The target was deoxyuridine 5'-triphosphate nucleotidohydrolase from Rhizobium etli.

Target sequence: MTIHHDTPPTLNLIRLANGEGLDLPAYESKGAAGMDLRAAVDGDAPLTLAPGERALLPTGFIFEIPEGFEGQVRPRSGLAFKHGITCLNSPGTVDSDYRGEVKVLLANLGEEAFVIERGMRIAQMVIAPVTQARVTEIAAASETARGAGGFGSTGV

Starting minibinder sequence: GRPWTPRALLLIQAMVNILQEFGVRARAEQKPSGEVVITLHAADVDDEVRELLRRGLAFHRRRGYTAIRAEFEN

The predicted pose of the binder on its target:
């Protein structure tokens, strides 16, 4: 009998050419919820993100996320609270069948320019289990004590 | 105080979203007066959350957005 309790999924990473020389994403401590994603911009071409600008940044890796899981690209709190830089990432959810380079959409919501250099930690990746729901349509909802009460409706 | 721009309000919402990722029940609201109020459940606030909040409020106040405050609820 094979029992698989508390075994973390295996995350396979494929290094792309623009990721050569970058450290492999890793958890920085055993309690970390996510692993840092680094900017795979050219070392001699840092990107300046002016106030109000956005940029789609390569990370240099493809993430082969196992079935039953998703990758979540999240902002780093330090960038947001200290520099006004946040993550508008268009694949904020990375599906398990995605085989493209993971990219990070950063936006400068601050009032000062921010320079992104090669290898800078720009976001984090969290691997989380995902449930795909079975969707059905019905004519009317079942009755509950709450009903539609969130919008001031009256019960029965 | 400086009137809120759409970009500054988006950043407030982004900061609230990050607090929610820390498990903090939090929301932001702009009052009819124009003041922005960030409301947090007191039970969810530890020292790390307090420091993030302090940094976020300071970030906006330094840029002239002074009509902003935090409040705590049970």
């Amino acid at each position: 009998m094979t029992i698989h309790h508390d075994t973390p999924p295996t995350l396979n990473l494929i290094r792309l050419a623009n990721g050569e020389g970058l450290d492999l994403p890793a958890y920085e401590s055993k309690g970390a919820a996510g692993m840092d994603l680094r900017a795979a911009v050219d070392g001699d071409a840092p990107l300046t993100l002016a106030p109000g600008e956005r940029a789609l940044l390569p990370t240099g890796f493809i993430f082969e996320i196992p079935e039953g899981f998703e990758g979540q690209v999240r902002p780093r709190s330090g960038l947001a609270f200290k520099h006004g830089i946040t993550c508008l990432n268009s694949p904020g959810t990375v599906d398990s069948d995605y085989r493209g380079e993971v990219k990070v959409l950063l936006a400068n919501l601050g009032e000062e320019a921010f320079v992104i250099e090669r290898g800078m930690r720009i976001a984090q990746m969290v691997i989380a289990p995902v449930t795909q729901a079975r969707v059905t349509e019905i004519a009317a909802a079942s009755e509950t004590a709450r009903g539609a009460g969130g919008f001031g409706s009256t019960g029965v | 105080g400086r009137p809120w721009t759409p970009r500054a309000l988006l950043l407030i919402q982004a900061m609230v979203n990050i607090l929610q990722e820390f498990g903090v029940r939090a929301r932001a609201e702009q009052k009819p007066s124009g003041e922005v109020v960030i409301t947090l459940h007191a039970a969810d606030v530890d020292d790390e959350v307090r420091e993030l909040l302090r940094r976020g409020l300071a970030f906006h106040r330094r840029r002239g957005y002074t009509a902003i405050r935090a409040e705590f609820e049970n």

Every structure and binding outcome here is a prediction from a modelled interface, not a measurement.

## Step 1: Position 15

Changing methionine 15 to isoleucine, in the binder's first helix, gave a form predicted to perform worse than the starting design. Met15 had rested against target Phe81, whereas the variant had no reliable placement. A side chain that branches near the backbone may have fitted poorly, and the start remained the working design.

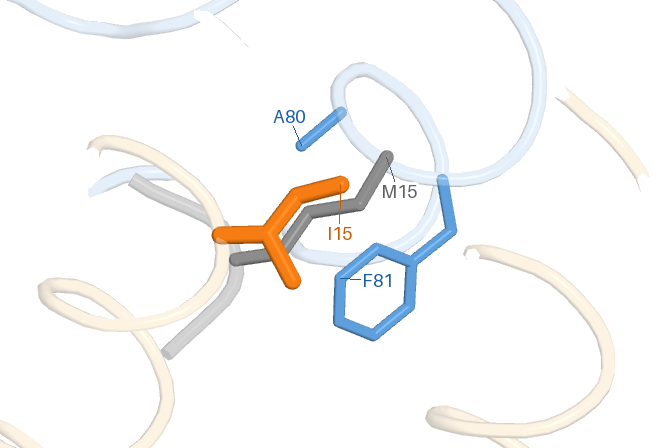
Methionine 15 to isoleucine beside target Ala80 and Phe81, with the old side chain gray, the new one orange and target residues blue. Dashes in these pictures mark polar contacts in a single prediction; the description keeps to bonds found in a majority of the models.

## Step 2: Position 48

Glutamate 48 to arginine, in the second helix, brought a loss in predicted affinity and was dropped. Glu48 had made no steady contact with the target, yet reversing its charge left the binding pose uncertain. The contacts did not explain this.

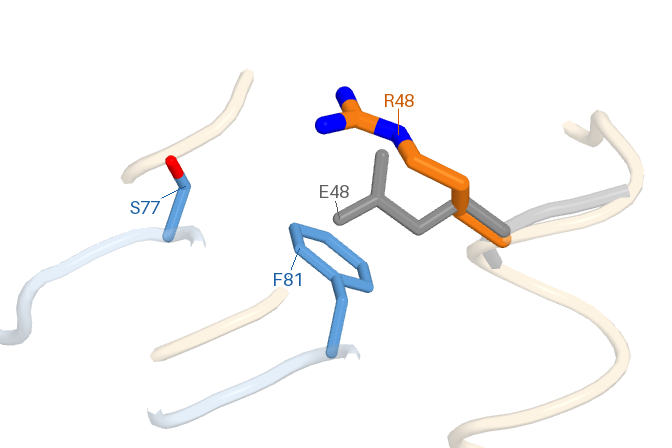
Glutamate 48 to arginine with target Ser77 and Phe81, the old binder overlaid on the new pose.

## Step 3: Position 56

With glycine 56 changed to methionine, the variant performed better than the working design in the prediction and replaced it. Gly56, in the second helix, had only grazed target Phe81. Methionine packed against the ring, probably burying more of its nonpolar surface. The gain came despite a lost salt bridge between binder Arg63 and target Glu112.

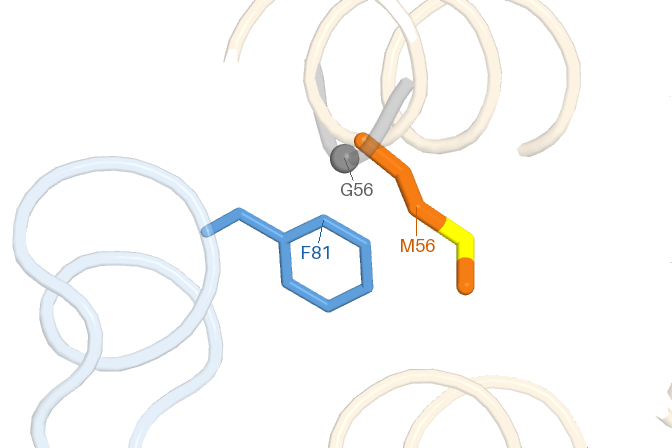
Glycine 56 to methionine beside target Phe81.

## Step 4: Positions 22, 56, 59 and 63

This step changed phenylalanine 22 to leucine, methionine 56 to glutamine, phenylalanine 59 to leucine and arginine 63 to glutamine. The form was predicted to perform far worse and was discarded. Phe22 had lain against target Ser77, Met56 against target Phe81, and Phe59 across target Lys82, His83 and Gly84, while Arg63 had brushed target Glu111 and Glu112. No dependable pose remained. Reduced nonpolar packing was a plausible cause, but no single change could be blamed.

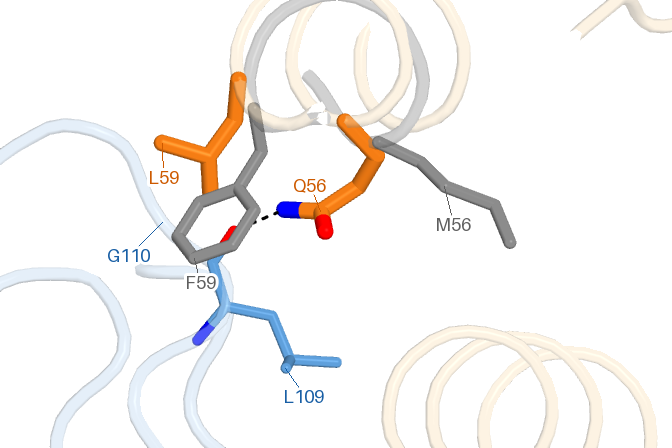
Phenylalanine 59 to leucine and methionine 56 to glutamine with target Leu109 and Gly110, the old binder overlaid on the new pose.

## Step 5: Position 19

Leucine 19 to threonine caused a large loss in predicted affinity. Leu19 had met target Phe81 from the first helix, and the variant could not be placed with confidence. Threonine, being shorter, more polar and less suited to a helix, probably covered the ring poorly. Leucine stayed.

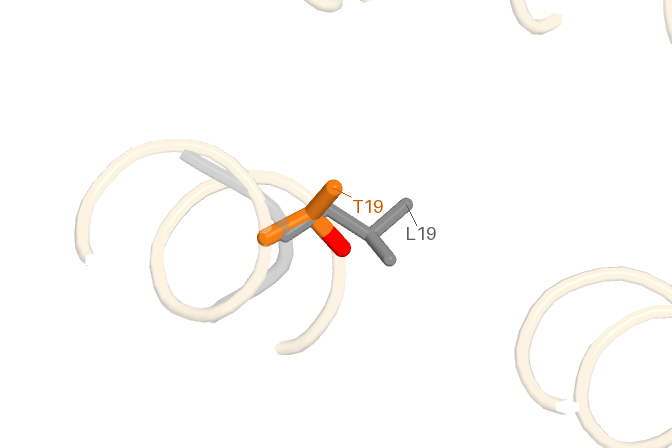
Leucine 19 to threonine, the old binder overlaid on the new pose.

## Step 6: Position 63

The arginine 63 to asparagine variant performed far worse than the working design in the model and was set aside. Arg63, late in the second helix, had only skimmed target Glu111 and Glu112, yet the complex became uncertain without it. Such light contacts did not account for so large a drop.

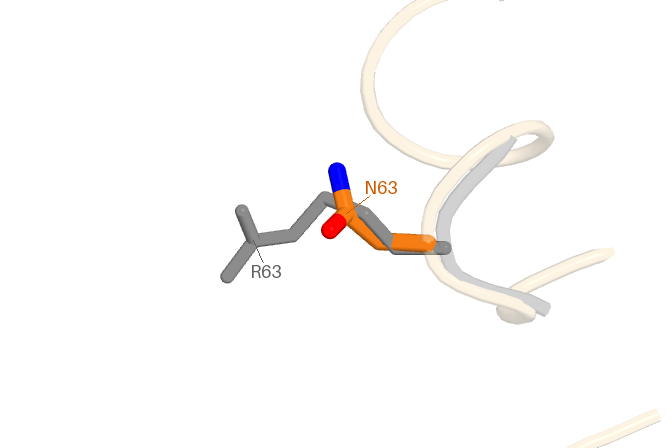
Arginine 63 to asparagine, the old binder overlaid on the new pose.

## Step 7: Position 63

Changing arginine 63 to histidine gave a form predicted to perform better, which became the working design. His63 packed against target Glu111, which arginine had scarcely reached, and binder Arg7 gained a salt bridge to that same glutamate. The compact ring may have offered a packing surface that neither flexible arginine nor smaller asparagine supplied.

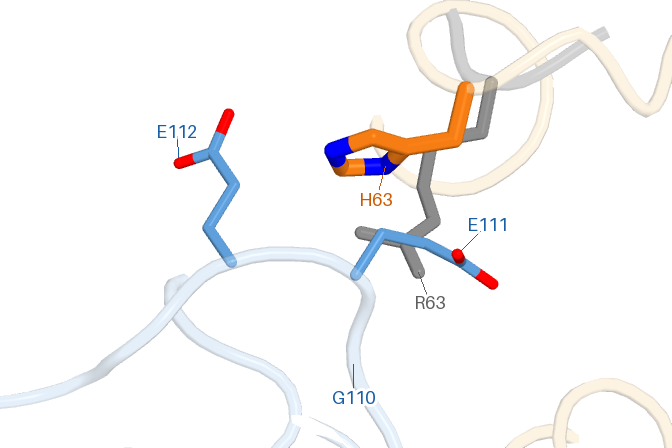
Arginine 63 to histidine beside target Gly110, Glu111 and Glu112.

## Step 8: Position 15

Methionine 15 to glutamine left predicted affinity about level, so the working design kept methionine. Glutamine preserved the contact with target Phe81 and added a hydrogen bond to the backbone of target Ala80. Elsewhere, binder Arg27 reached target Thr154 and Gly155, and binder Arg55 met target Lys82, while binder Phe59 left target Gly84. The cost of taking an amide out of water may have offset the new bond.

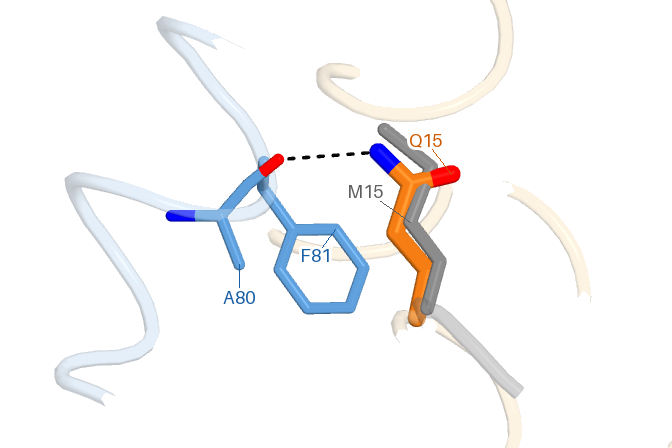
Methionine 15 to glutamine beside target Ala80 and Phe81.

## Step 9: Positions 15, 21, 55 and 56

This variant combined methionine 15 to leucine, glutamate 21 to glutamine, arginine 55 to glutamine and methionine 56 to isoleucine. It performed worse than the working design in the prediction and was not kept. Positions 15, 55 and 56 still touched target Phe81, and Leu15 also reached target Ala80. However, Gln21 lost the hydrogen bond Glu21 had made to target Ser90, and binder Ala14 and Phe59 parted from target Thr86 and Gly84, respectively. Together these losses may have outweighed a new hydrogen bond from binder His63 to target Glu112.

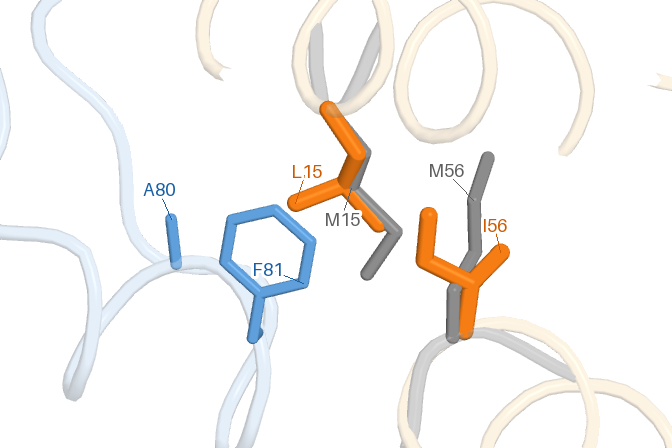
Methionine 15 to leucine and methionine 56 to isoleucine beside target Ala80 and Phe81.

## Step 10: Position 22

The phenylalanine 22 to tyrosine form was predicted to perform on a par with the working design and was not adopted. Phe22, in the first helix, had been in marginal contact with target Ser77, and tyrosine formed a hydrogen bond to it. That bond perhaps only replaced similar ones to water.

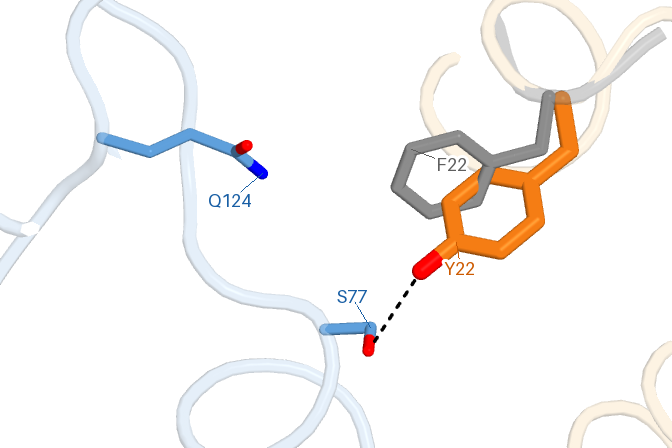
Phenylalanine 22 to tyrosine beside target Ser77 and Gln124.

## Step 11: Position 59

Phenylalanine 59 to alanine produced a large loss in predicted affinity and was rejected. The ring had stretched from the second helix across target Lys82, His83, Gly84 and Gly110. With alanine no trustworthy pose emerged, probably because a methyl group could not fill that space.

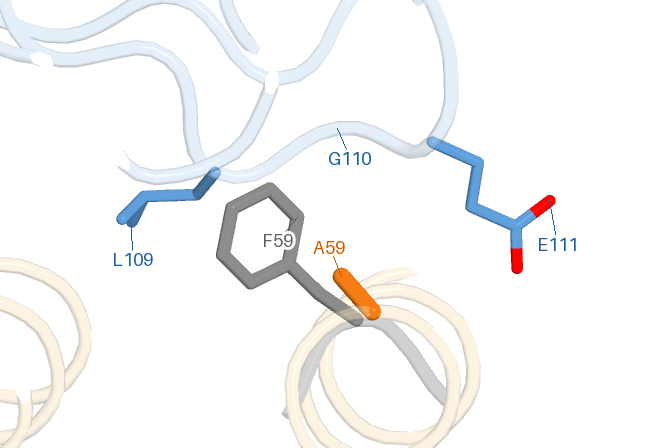
Phenylalanine 59 to alanine with target Leu109, Gly110 and Glu111, the old binder overlaid on the new pose.

## Step 12: Position 7

The arginine 7 to phenylalanine variant performed far worse than the working design in the model. From the first helix, Arg7 had lain along target Pro51 and Leu109, hydrogen-bonded to the backbone of target Gly110 and paired with target Glu111. Phenylalanine could supply neither polar interaction, which likely explained its uncertain placement. Arginine stayed.

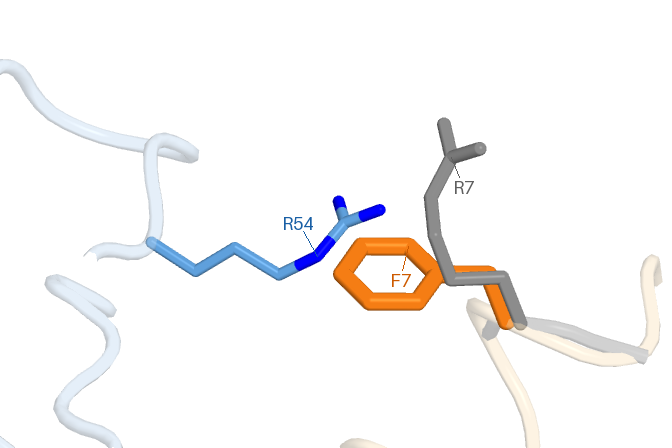
Arginine 7 to phenylalanine with target Arg54, the old binder overlaid on the new pose.

## Step 13: Positions 30, 52, 55 and 65

This step changed glutamine 30 to asparagine, leucine 52 to tyrosine, arginine 55 to tyrosine and tyrosine 65 to phenylalanine. The form was predicted to perform far worse and was dropped. Gln30, on a strand, had hardly touched target Ser153, but Leu52 and Arg55 had both contacted target Phe81, and Tyr65, in a loop, had hydrogen-bonded to target Glu111. The variant lacked a reliable pose. Crowding by the new tyrosines or the missing hydroxyl at 65 could have contributed.

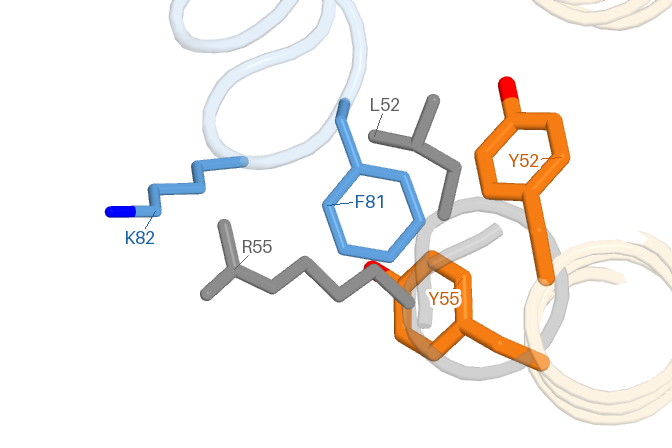
Leucine 52 to tyrosine and arginine 55 to tyrosine with target Phe81 and Lys82.

## Step 14: Position 14

Alanine 14 to lysine led to a large loss in predicted affinity, so alanine was retained. Ala14, in the first helix, had sat against target Thr86, and the variant found no convincing position on the target. There was probably too little room for a long, charged side chain.

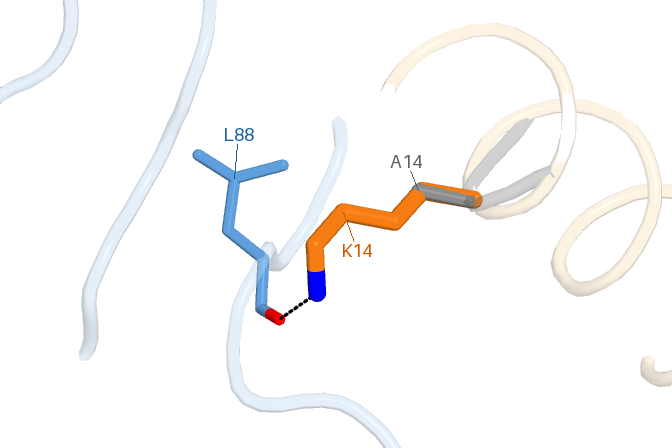
Alanine 14 to lysine with target Leu88, the old binder overlaid on the new pose.

## Step 15: Positions 15, 55, 59 and 66

This variant combined methionine 15 to glutamine, arginine 55 to leucine, phenylalanine 59 to leucine and threonine 66 to aspartate. It performed better than the working design in the prediction, and all four changes were carried forward.

Gln15 again touched target Phe81 and bonded to the backbone of target Ala80. Leu55 covered target Lys82 as well as Phe81, while Leu59 kept only Lys82 from the patch that phenylalanine had spanned. Loop position 66 had no steady contact before or after. Binder Arg62 gained a salt bridge to target Glu112, and binder Arg7 and His63 reached target Gly52 and Gly110, respectively. Since Gln15 alone had been neutral, the gain presumably needed at least one of the other changes.

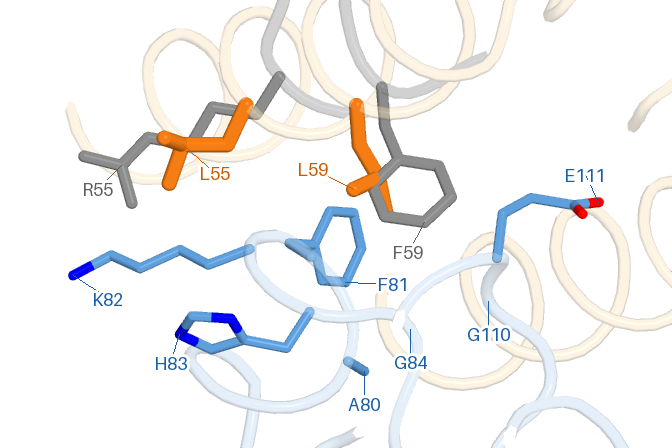
Phenylalanine 59 to leucine and arginine 55 to leucine beside target Phe81, Lys82, His83 and their neighbours.

## Step 16: Positions 18, 30, 52 and 59

This step changed isoleucine 18 to tyrosine, glutamine 30 to isoleucine, leucine 52 to isoleucine and leucine 59 to glutamate. The form was predicted to perform far worse and was discarded. Tyr18 kept isoleucine's contacts with target Pro75 and Phe81, adding Ser77 and a hydrogen bond to target Gln124, and binder His63 bonded to target Glu112. Position 30 still made no steady contact. However, Ile52 lost target Ser77, binder Leu55 lost target Phe81 and Lys82, and binder Arg7 lost target Gly52. Glu59 touched target Lys82 without forming a salt bridge. Looser packing along the second helix may have outweighed the added bonds.

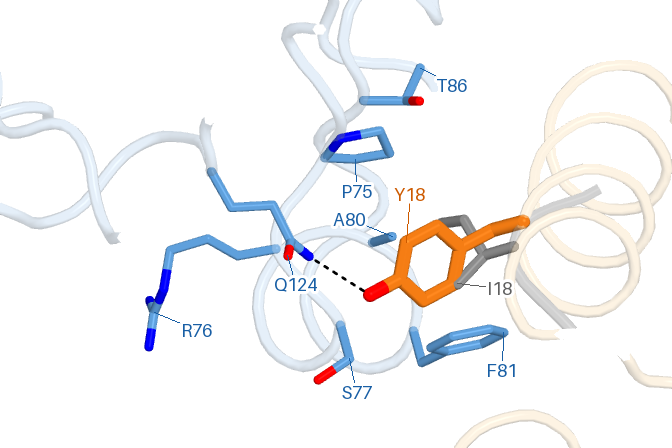
Isoleucine 18 to tyrosine among target residues including Pro75, Ser77, Phe81 and Gln124.

## Step 17: Position 15

Glutamine 15 to valine brought a large loss in predicted affinity, and glutamine stayed. Gln15 had engaged target Ala80 and Phe81, whereas the valine variant could not be reliably positioned. Isoleucine had also unsettled the pose, while methionine, glutamine and leucine had preserved it, suggesting that branching next to the backbone was the problem.

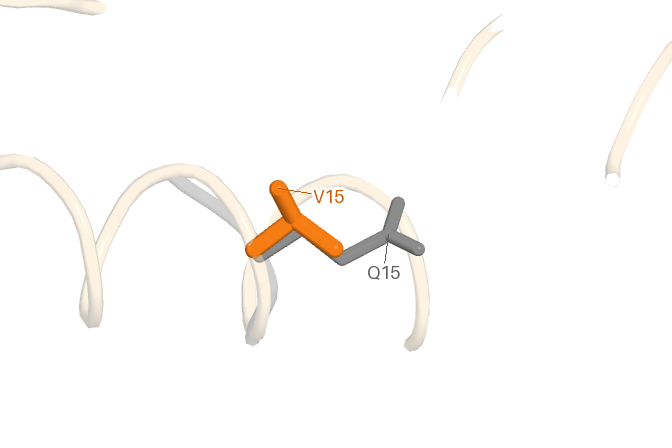
Glutamine 15 to valine, the old binder overlaid on the new pose.

## What the predictions favored

The best design came from step 15 and was predicted to bind far better than the start. It carried Met56 from step 3, His63 from step 7, and Gln15, Leu55, Leu59 and Asp66 from step 15.

Final sequence: GRPWTPRALLLIQAQVNILQEFGVRARAEQKPSGEVVITLHAADVDDEVRELLRLMLALHRRHGYDAIRAEFEN

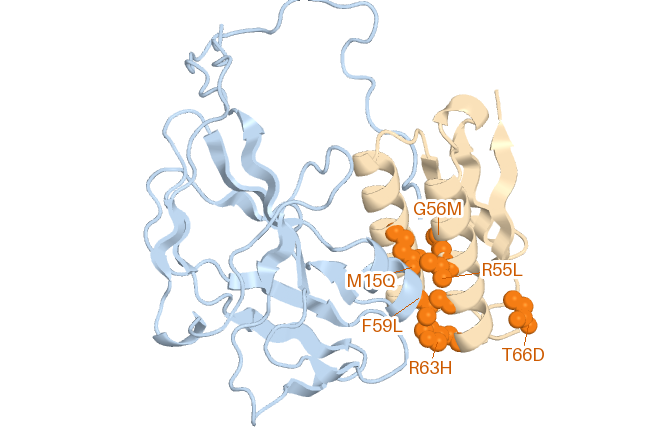
The final complex, with the target pale blue, the binder pale orange and side chains that differ from the start as orange spheres.

The predictions favored surrounding target Phe81 with mostly nonpolar side chains from both binder helices: Ile18, Leu19, Leu52, Leu55 and Met56, plus methionine or glutamine at 15. Position 59 suited a sizeable hydrophobic residue against target Lys82, either phenylalanine or, in the final combination, leucine. Small Ala14 fitted against target Thr86, and binder Leu11, never varied, covered target Gly84 and Leu109.

At the target's acidic loop, from Gly110 to Glu112, the models favored arginine at binder position 7 and histidine at 63, accompanied by a salt bridge from Arg62 and a hydrogen bond from Tyr65.

They disfavored isoleucine or valine at 15, threonine at 19, alanine at 59, lysine at 14, phenylalanine at 7, asparagine at 63 and arginine at 48. An added hydrogen bond alone brought no clear predicted gain, whereas every improvement included new packing.